The target was a nonstructural protein from unclassified Microviridae.

Target sequence: MKLMVFTVYDSAVGAHLQPFFSRSMGEAIRSFQDACNDPQTNFNKHSMDYTLFLLGTFDDAGGVFDTSPPERVSSALELIIKPDSPRTPAPWDADPKIKIGQR

Starting minibinder sequence: HLARWERRFVRVLEVSPAELELNRQARAQMHRHYEAGEMAKVLQIFDEMEEKLLARAEELGVSEEEFNEAMEDFYLAVRRGQ

A model of the two together, with the target as the first chain:
Amino acid sequence: MKLMVFTVYDSAVGAHLQPFFSRSMGEAIRSFQDACNDPQTNFNKHSMDYTLFLLGTFDDAGGVFDTSPPERVSSALELIIKPDSPRTPAPWDADPKIKIGQR
Amino acid sequence: HLARWERRFVRVLEVSPAELELNRQARAQMHRHYEAGEMAKVLQIFDEMEEKLLARAEELGVSEEEFNEAMEDFYLAVRRGQ
């Protein structure tokens, strides 16, 4: 299986945190966003300091990394969700083929 | 002439031409949010799209890895404006 490799950069320290793996881009961003919106975490408390980066992939069958220059994915600040924010409309809202409950 | 993510959506997820057009509109909308620094909105739309397409992938018997590659191609196209 090919795993994606990420880090979080801490600009207040000037260093990347320990890398972590994820099976997909969506999984990693959702996990990071959940952490960014948890008031118990440094990602929430110091959201201007943390940025998620993609470093490459790791093939767990061969034990081989395939890395590239770090690619910026998102800052923690960009992923903070205000509790009263309305849902952003999407193109499928107007499609009659989209059933209720598939929102 | 389809982009790489569009060919993969058609081949792997068997999206119809009408579905593909909605996906194109989502890509364009997400790109505008990305350029505006509105990543929470980008992720909200991406999550909704992924949820809908995951249900399709499960029905079709598409492997998790192949589905994740298709969604990665789409996300990169969002960032690149493609």

Binding was never measured; every structure and outcome described here is a computed prediction.

The first variant, Y75L, replaced a tyrosine in the binder's fourth helix that lay against target Met25 and Ile29. It was predicted to engage the target far less strongly than the starting design, which remained the baseline. No reliable complex emerged, but leucine is also hydrophobic, so the loss suggested that this patch needed the reach, flat ring or hydroxyl of tyrosine.

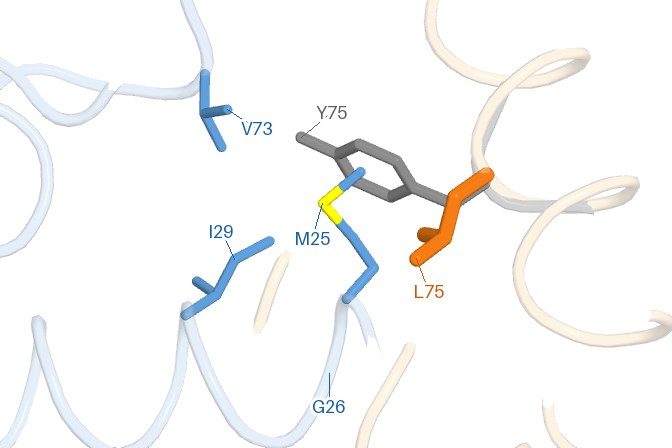
Y75L is laid onto the baseline pose, with the old side chain gray, the new one orange, and target Met25, Gly26, Ile29 and Val73 blue. Only one of the repeated predictions is pictured each time, with dashes for its possible hydrogen bonds; a bond that most other predictions lack is treated as absent in the text.

In the binder's third helix, E48W exchanged a glutamate that formed a salt bridge with target Arg87 and both touched and hydrogen-bonded to target Trp92. The swap was likely a setback and was dropped. The variant's placement was uncertain, though an indole could hardly replace a carboxylate as a charge partner and hydrogen-bond acceptor.

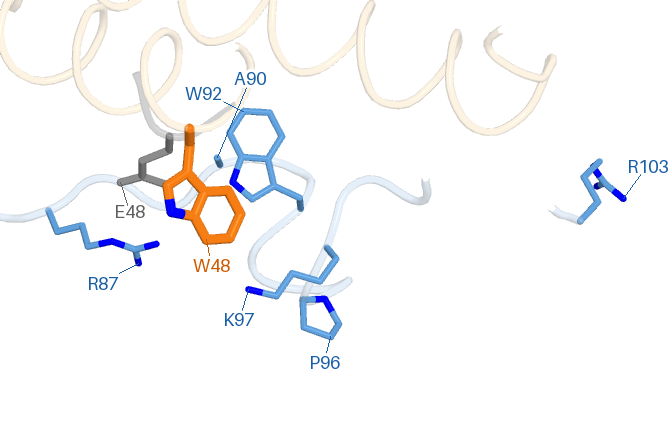
E48W is shown with nearby target residues, including Arg87, Ala90 and Trp92.

M39H altered a third-helix methionine that rested on target Ser74 and Glu78. It likely disfavored complex formation by a wide margin and was set aside. No new contacts could be assigned with confidence; a shorter, more polar ring may have fitted poorly where a flexible thioether had lain.

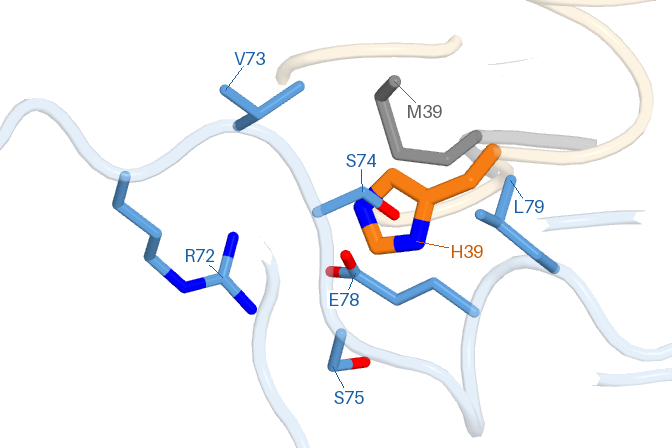
M39H is overlaid on the baseline pose beside target Ser74, Glu78, Leu79 and their neighbors.

E50Y put tyrosine in place of a third-helix glutamate paired with target Arg30. Relative to the baseline, it seemed to disfavor complex formation strongly, and the glutamate stayed. The modelled complex was unreliable, but loss of the salt bridge was a plausible cause.

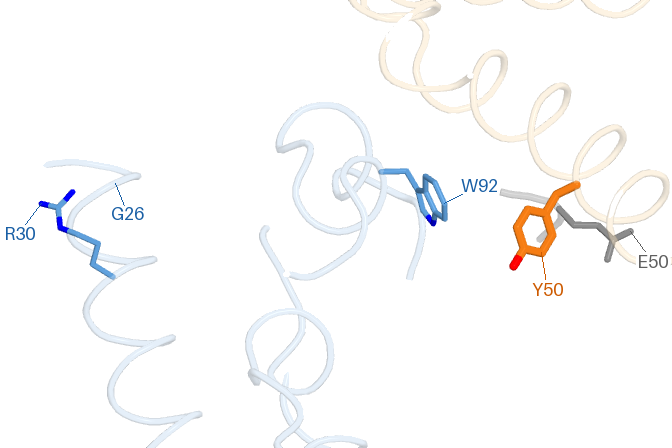
E50Y is shown with target Gly26, Arg30 and Trp92.

In the second helix, Q29E changed a glutamine that hydrogen-bonded to the backbone of target Pro89. The variant's affinity was estimated to be lower than that of the baseline, and it was not kept. Its position on the target was unresolved. Proline's backbone offers only a carbonyl for hydrogen bonding, so exchanging the amide for a carboxylate probably removed the necessary donor.

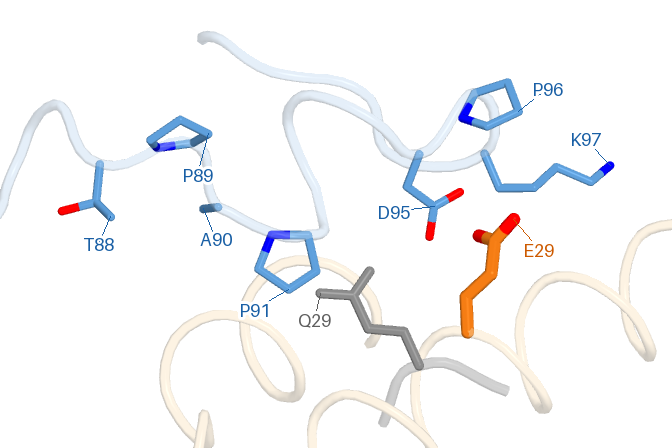
Q29E is shown near target residues including Thr88, Pro89, Ala90 and Pro91.

M39K returned to the binder methionine that lay against target Ser74 and Glu78. This variant was predicted to engage the target far less strongly than the baseline did and was discarded. It adopted no dependable arrangement. Although lysine might have paired with Glu78, the result suggested that an uncharged, nonpolar side chain mattered more here.

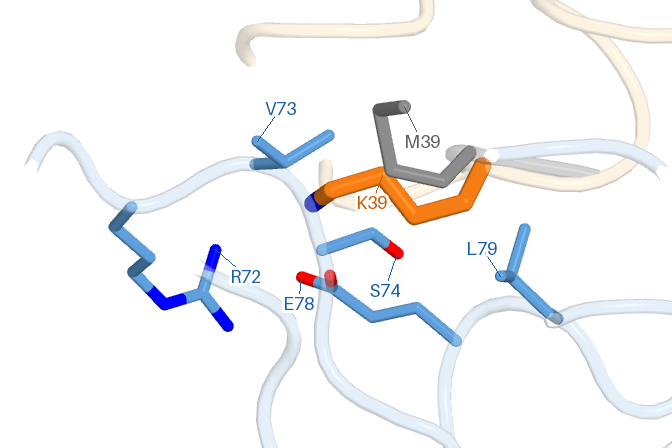
M39K is superposed on the baseline pose with target Arg72, Val73, Ser74, Glu78 and Leu79.

E50D shortened the binder's salt-bridge partner for target Arg30 by one methylene. The swap was likely a large setback, leaving the baseline unchanged. The geometry was uncertain, but aspartate retained the charge; taken with E50Y, this implied that the position needed both a carboxylate and enough length to deliver it.

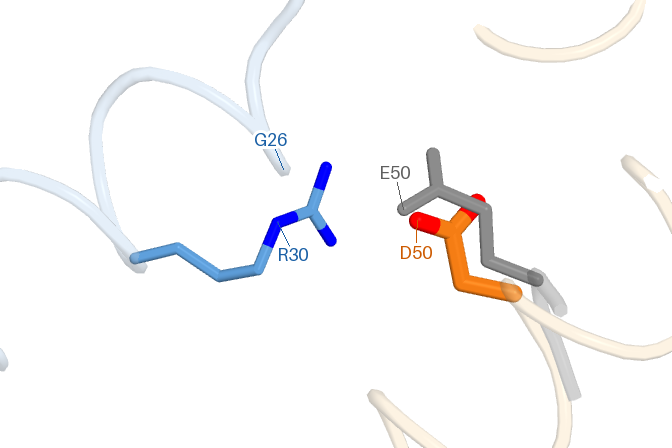
E50D is laid onto the baseline pose beside target Gly26 and Arg30.

L43V trimmed a third-helix leucine that touched target Ile29 and Gln33. It likely favored complex formation, and the variant became the baseline. Val43 kept the contact with Ile29. Elsewhere, binder Met39 reached target Leu79, binder Tyr75 hydrogen-bonded to the backbone of target Val73, and binder Arg80 paired with target Glu71, while binder Gln44 lost a hydrogen bond to target Thr88. The smaller side chain may have let the surrounding surfaces settle together.

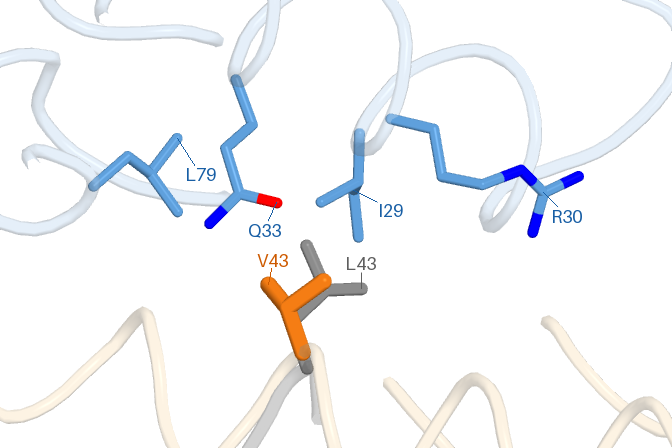
L43V is shown with target Ile29, Arg30, Gln33 and Leu79.

Y75L was then tried on the Val43 baseline, where the tyrosine touched target Met25, Ile29 and Val73 and hydrogen-bonded to the Val73 backbone. Relative to that baseline, it seemed to disfavor complex formation heavily and was rejected. Again no trustworthy complex resulted. Because leucine had also fared badly before that hydrogen bond appeared, lost ring packing was the likelier common cause.

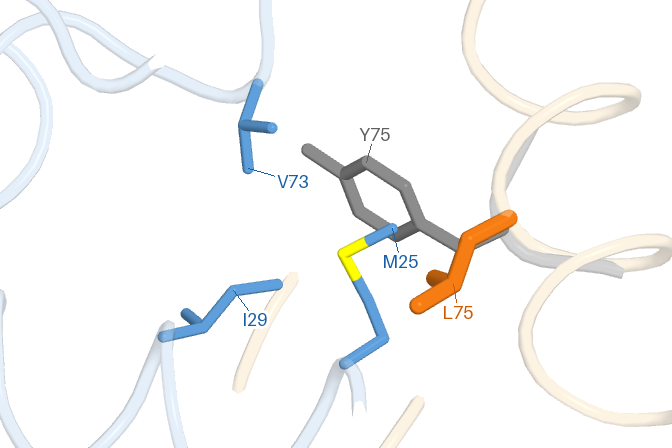
Y75L is overlaid on the Val43 baseline pose with target Met25, Ile29 and Val73.

M39W enlarged the binder methionine, which now contacted target Ser74, Glu78 and Leu79. The variant's affinity was estimated to be far below that of the baseline, so methionine was retained. The binder could not be placed with confidence. With histidine, lysine and tryptophan all disfavored, the site appeared to need a slender, flexible shape as well as nonpolar character.

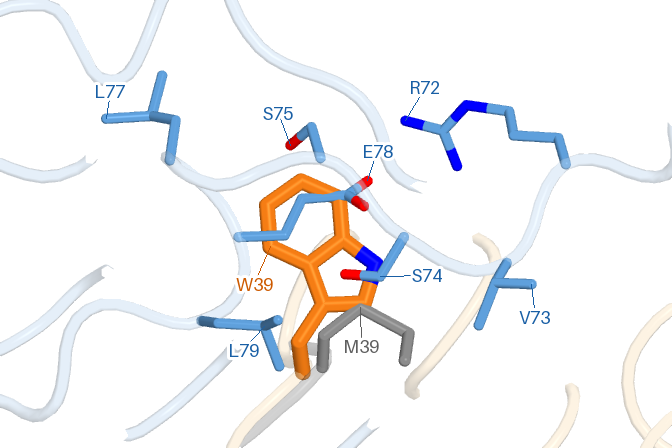
M39W is superposed on the baseline pose near target residues including Ser74, Glu78 and Leu79.

R56P replaced a third-helix arginine that had no persistent contact with the target. The variant was predicted to engage the target much less strongly than the baseline did and went no further. It yielded no reliable interface, and no direct contact accounted for the loss. Proline lacks a backbone amide hydrogen and probably distorted the helix that carried much of the binding surface.

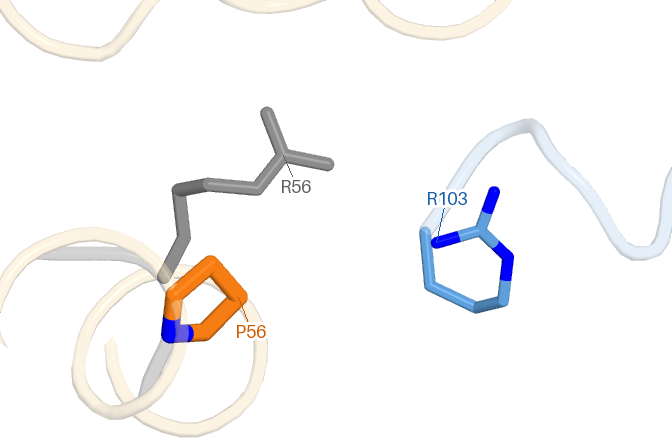
R56P is laid onto the baseline pose with target Arg103.

In the fourth helix, R79I exchanged an arginine that had paired with target Glu71 in the starting design but now only grazed target Arg72. The swap was likely a large improvement and was carried forward, making L43V+R79I the baseline. Ile79 lay against target Val73. Binder Tyr34 gained a hydrogen bond to the Val73 backbone, binder Met39 formed a main-chain hydrogen bond with target Glu78, and binder Gln44 recovered its bond to target Thr88. In exchange, binder Val43 left target Ile29, and binder Tyr75 lost its bond to Val73. A compact hydrocarbon presumably suited the valine better than a long, charged chain and helped seat the neighboring groups.

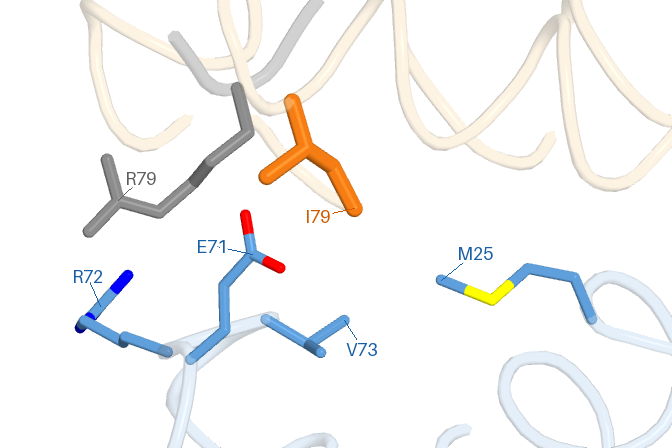
R79I is shown with target Met25, Glu71, Arg72 and Val73.

L22I moved the branch point of a second-helix leucine that touched target Pro91, Trp92, Ile98 and Ile100. It likely left complex formation about the same and was not adopted. Ile22 kept Pro91 and Trp92 but lost both target isoleucines, suggesting that those contacts contributed little.

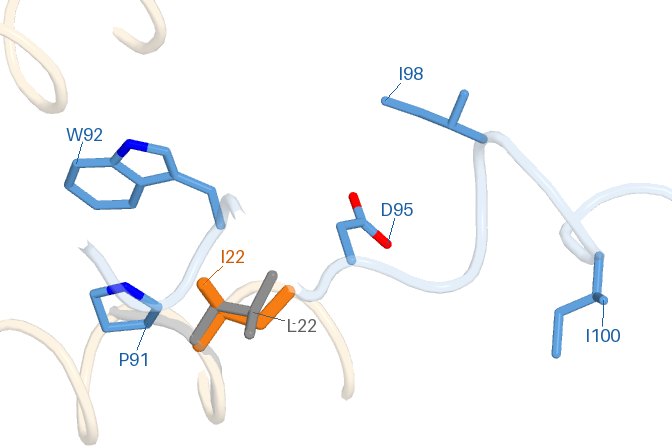
L22I is shown with target Pro91, Trp92, Asp95, Ile98 and Ile100.

One turn along that helix, Q25I replaced a glutamine resting on target Pro91. Relative to the baseline, it seemed to leave complex formation essentially unaffected, and glutamine stayed. Ile25 touched the same proline, so either side chain apparently supplied enough surface for the ring.

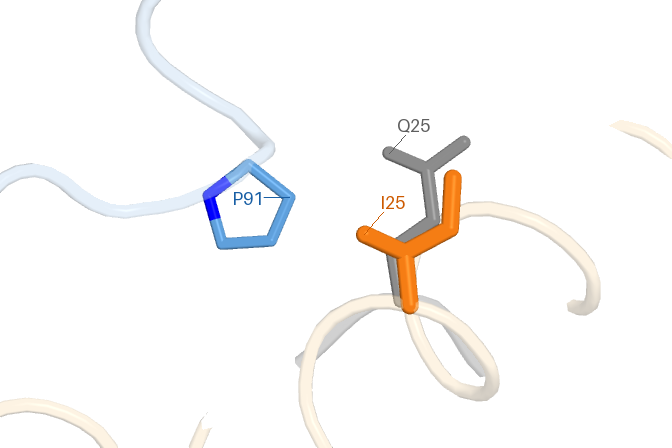
Q25I is shown with target Pro91.

A40R lengthened a third-helix alanine whose backbone hydrogen-bonded to that of target Glu78. The variant's affinity was estimated to be lower than that of the baseline, and it was dropped. Arg40 touched target Leu79 and Lys82 and bonded to the backbone of target Ile80, but brought its positive charge close to that of Lys82. Binder Val43, Glu65 and Ile79 gained contacts with target Ile29, Met1 and Glu71, respectively, while the hydrogen bonds gained with R79I disappeared. Repulsion and a shifted fit probably outweighed the added packing.

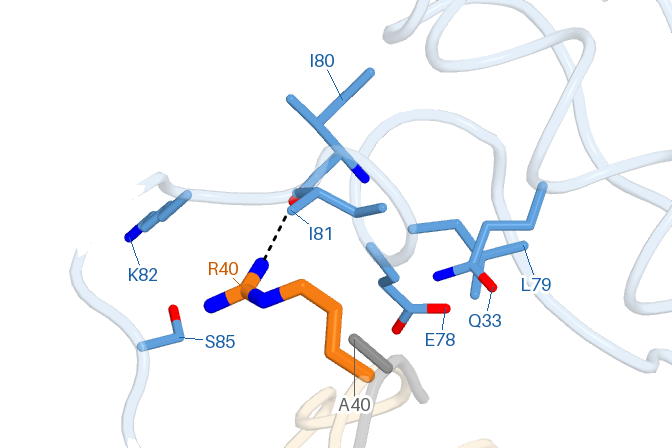
A40R is shown near target residues including Glu78, Leu79, Ile80 and Lys82.

In the loop before the third helix, E38S changed a glutamate that only brushed target Glu78. The variant was predicted to engage the target about as strongly as the baseline, which was retained. Ser38 made similarly marginal contact. Binder His33 gained contact with target Thr88, and binder Arg56 bonded to the backbone of target Gln102, but neither these additions nor the removal of a like charge appeared to matter much.

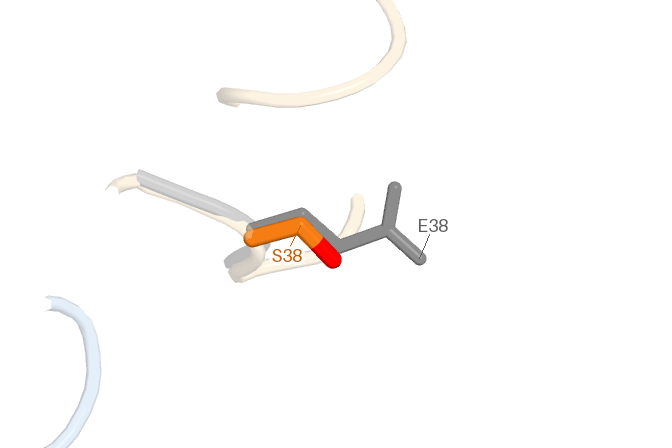
E38S is shown with no target residue close enough to be drawn.

Y34E replaced a second-helix tyrosine that lay against target Val73 and hydrogen-bonded to the backbones of target Arg72 and Val73. It was likely a major setback and was discarded. No dependable structure of the complex emerged. Glutamate lacked both the ring and the hydroxyl donor, and either loss could have contributed.

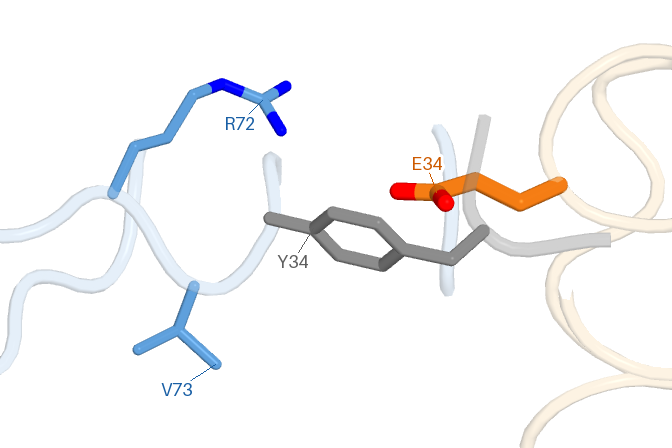
Y34E is overlaid on the baseline pose beside target Arg72 and Val73.

E65S shortened a fourth-helix glutamate in glancing contact with target Met1 and Lys2. It likely had little effect on complex formation, and the baseline stood. Ser65 made no lasting contact, implying that any attraction between the glutamate and the target's amino-terminal residues was dispensable.

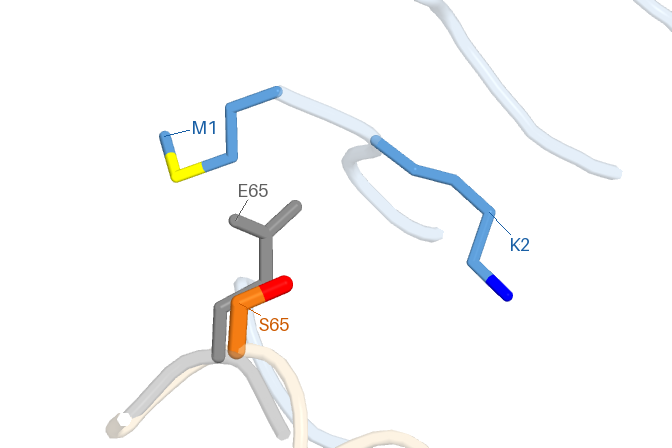
E65S is shown with target Met1 and Lys2.

E59W put an indole in place of a third-helix carboxylate that scarcely reached target Arg103. Relative to the baseline, it seemed to leave complex formation much as it was and was not kept. Trp59 found no steady partner, and binder Met39 lost its main-chain bond to target Glu78 at no evident cost. The position was probably too peripheral for added bulk to help.

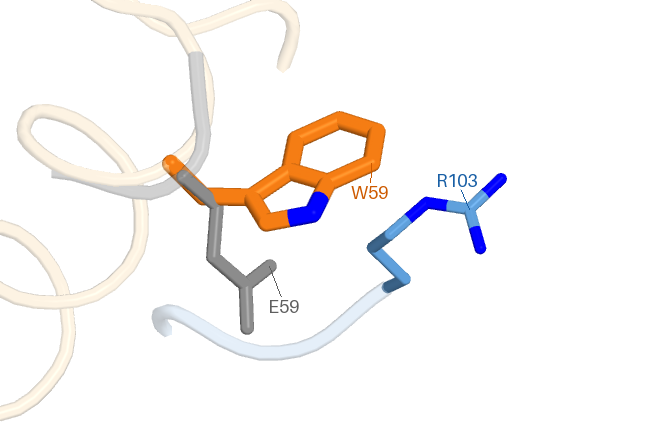
E59W is shown with target Arg103.

The best design overall was L43V+R79I, which had a confidently modelled interface and was predicted to bind far better than the starting design.

Final sequence: HLARWERRFVRVLEVSPAELELNRQARAQMHRHYEAGEMAKVVQIFDEMEEKLLARAEELGVSEEEFNEAMEDFYLAVIRGQ

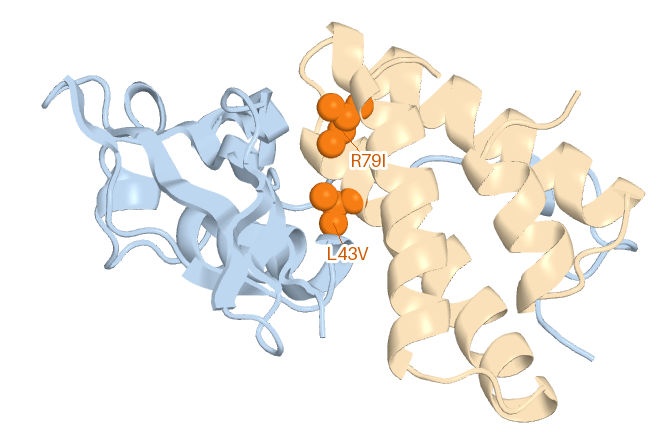
The final complex is shown with the target pale blue, the binder pale orange, and binder Val43 and Ile79 as orange spheres.

The predictions favored a binder with closely fitted side chains facing target Met25, Ile29, Gln33 and the stretch from Val73 to Leu79. This meant tyrosines at binder positions 34 and 75, a flexible methionine at 39, the smaller valine over leucine at 43, and nonpolar isoleucine over arginine at 79. A second patch, around target Pro91 and Trp92, was covered by binder Leu22, Gln25, Ala26, Ile45 and Met49, and it tolerated isoleucine at 22 or 25 without gain.

Among polar groups, the predictions favored glutamate at binder position 48 for target Arg87 and Trp92, the full length of glutamate at 50 for target Arg30, and a hydrogen-bond donor at 29 for the backbone of target Pro89. Peripheral binder positions 38, 59 and 65 were indifferent to the swaps tried. The changes to avoid, by the same predictions, were removing either interface tyrosine, putting a ring or a charge at 39, disturbing those polar pairs, placing arginine at 40 beside target Lys82, and introducing proline into the third helix.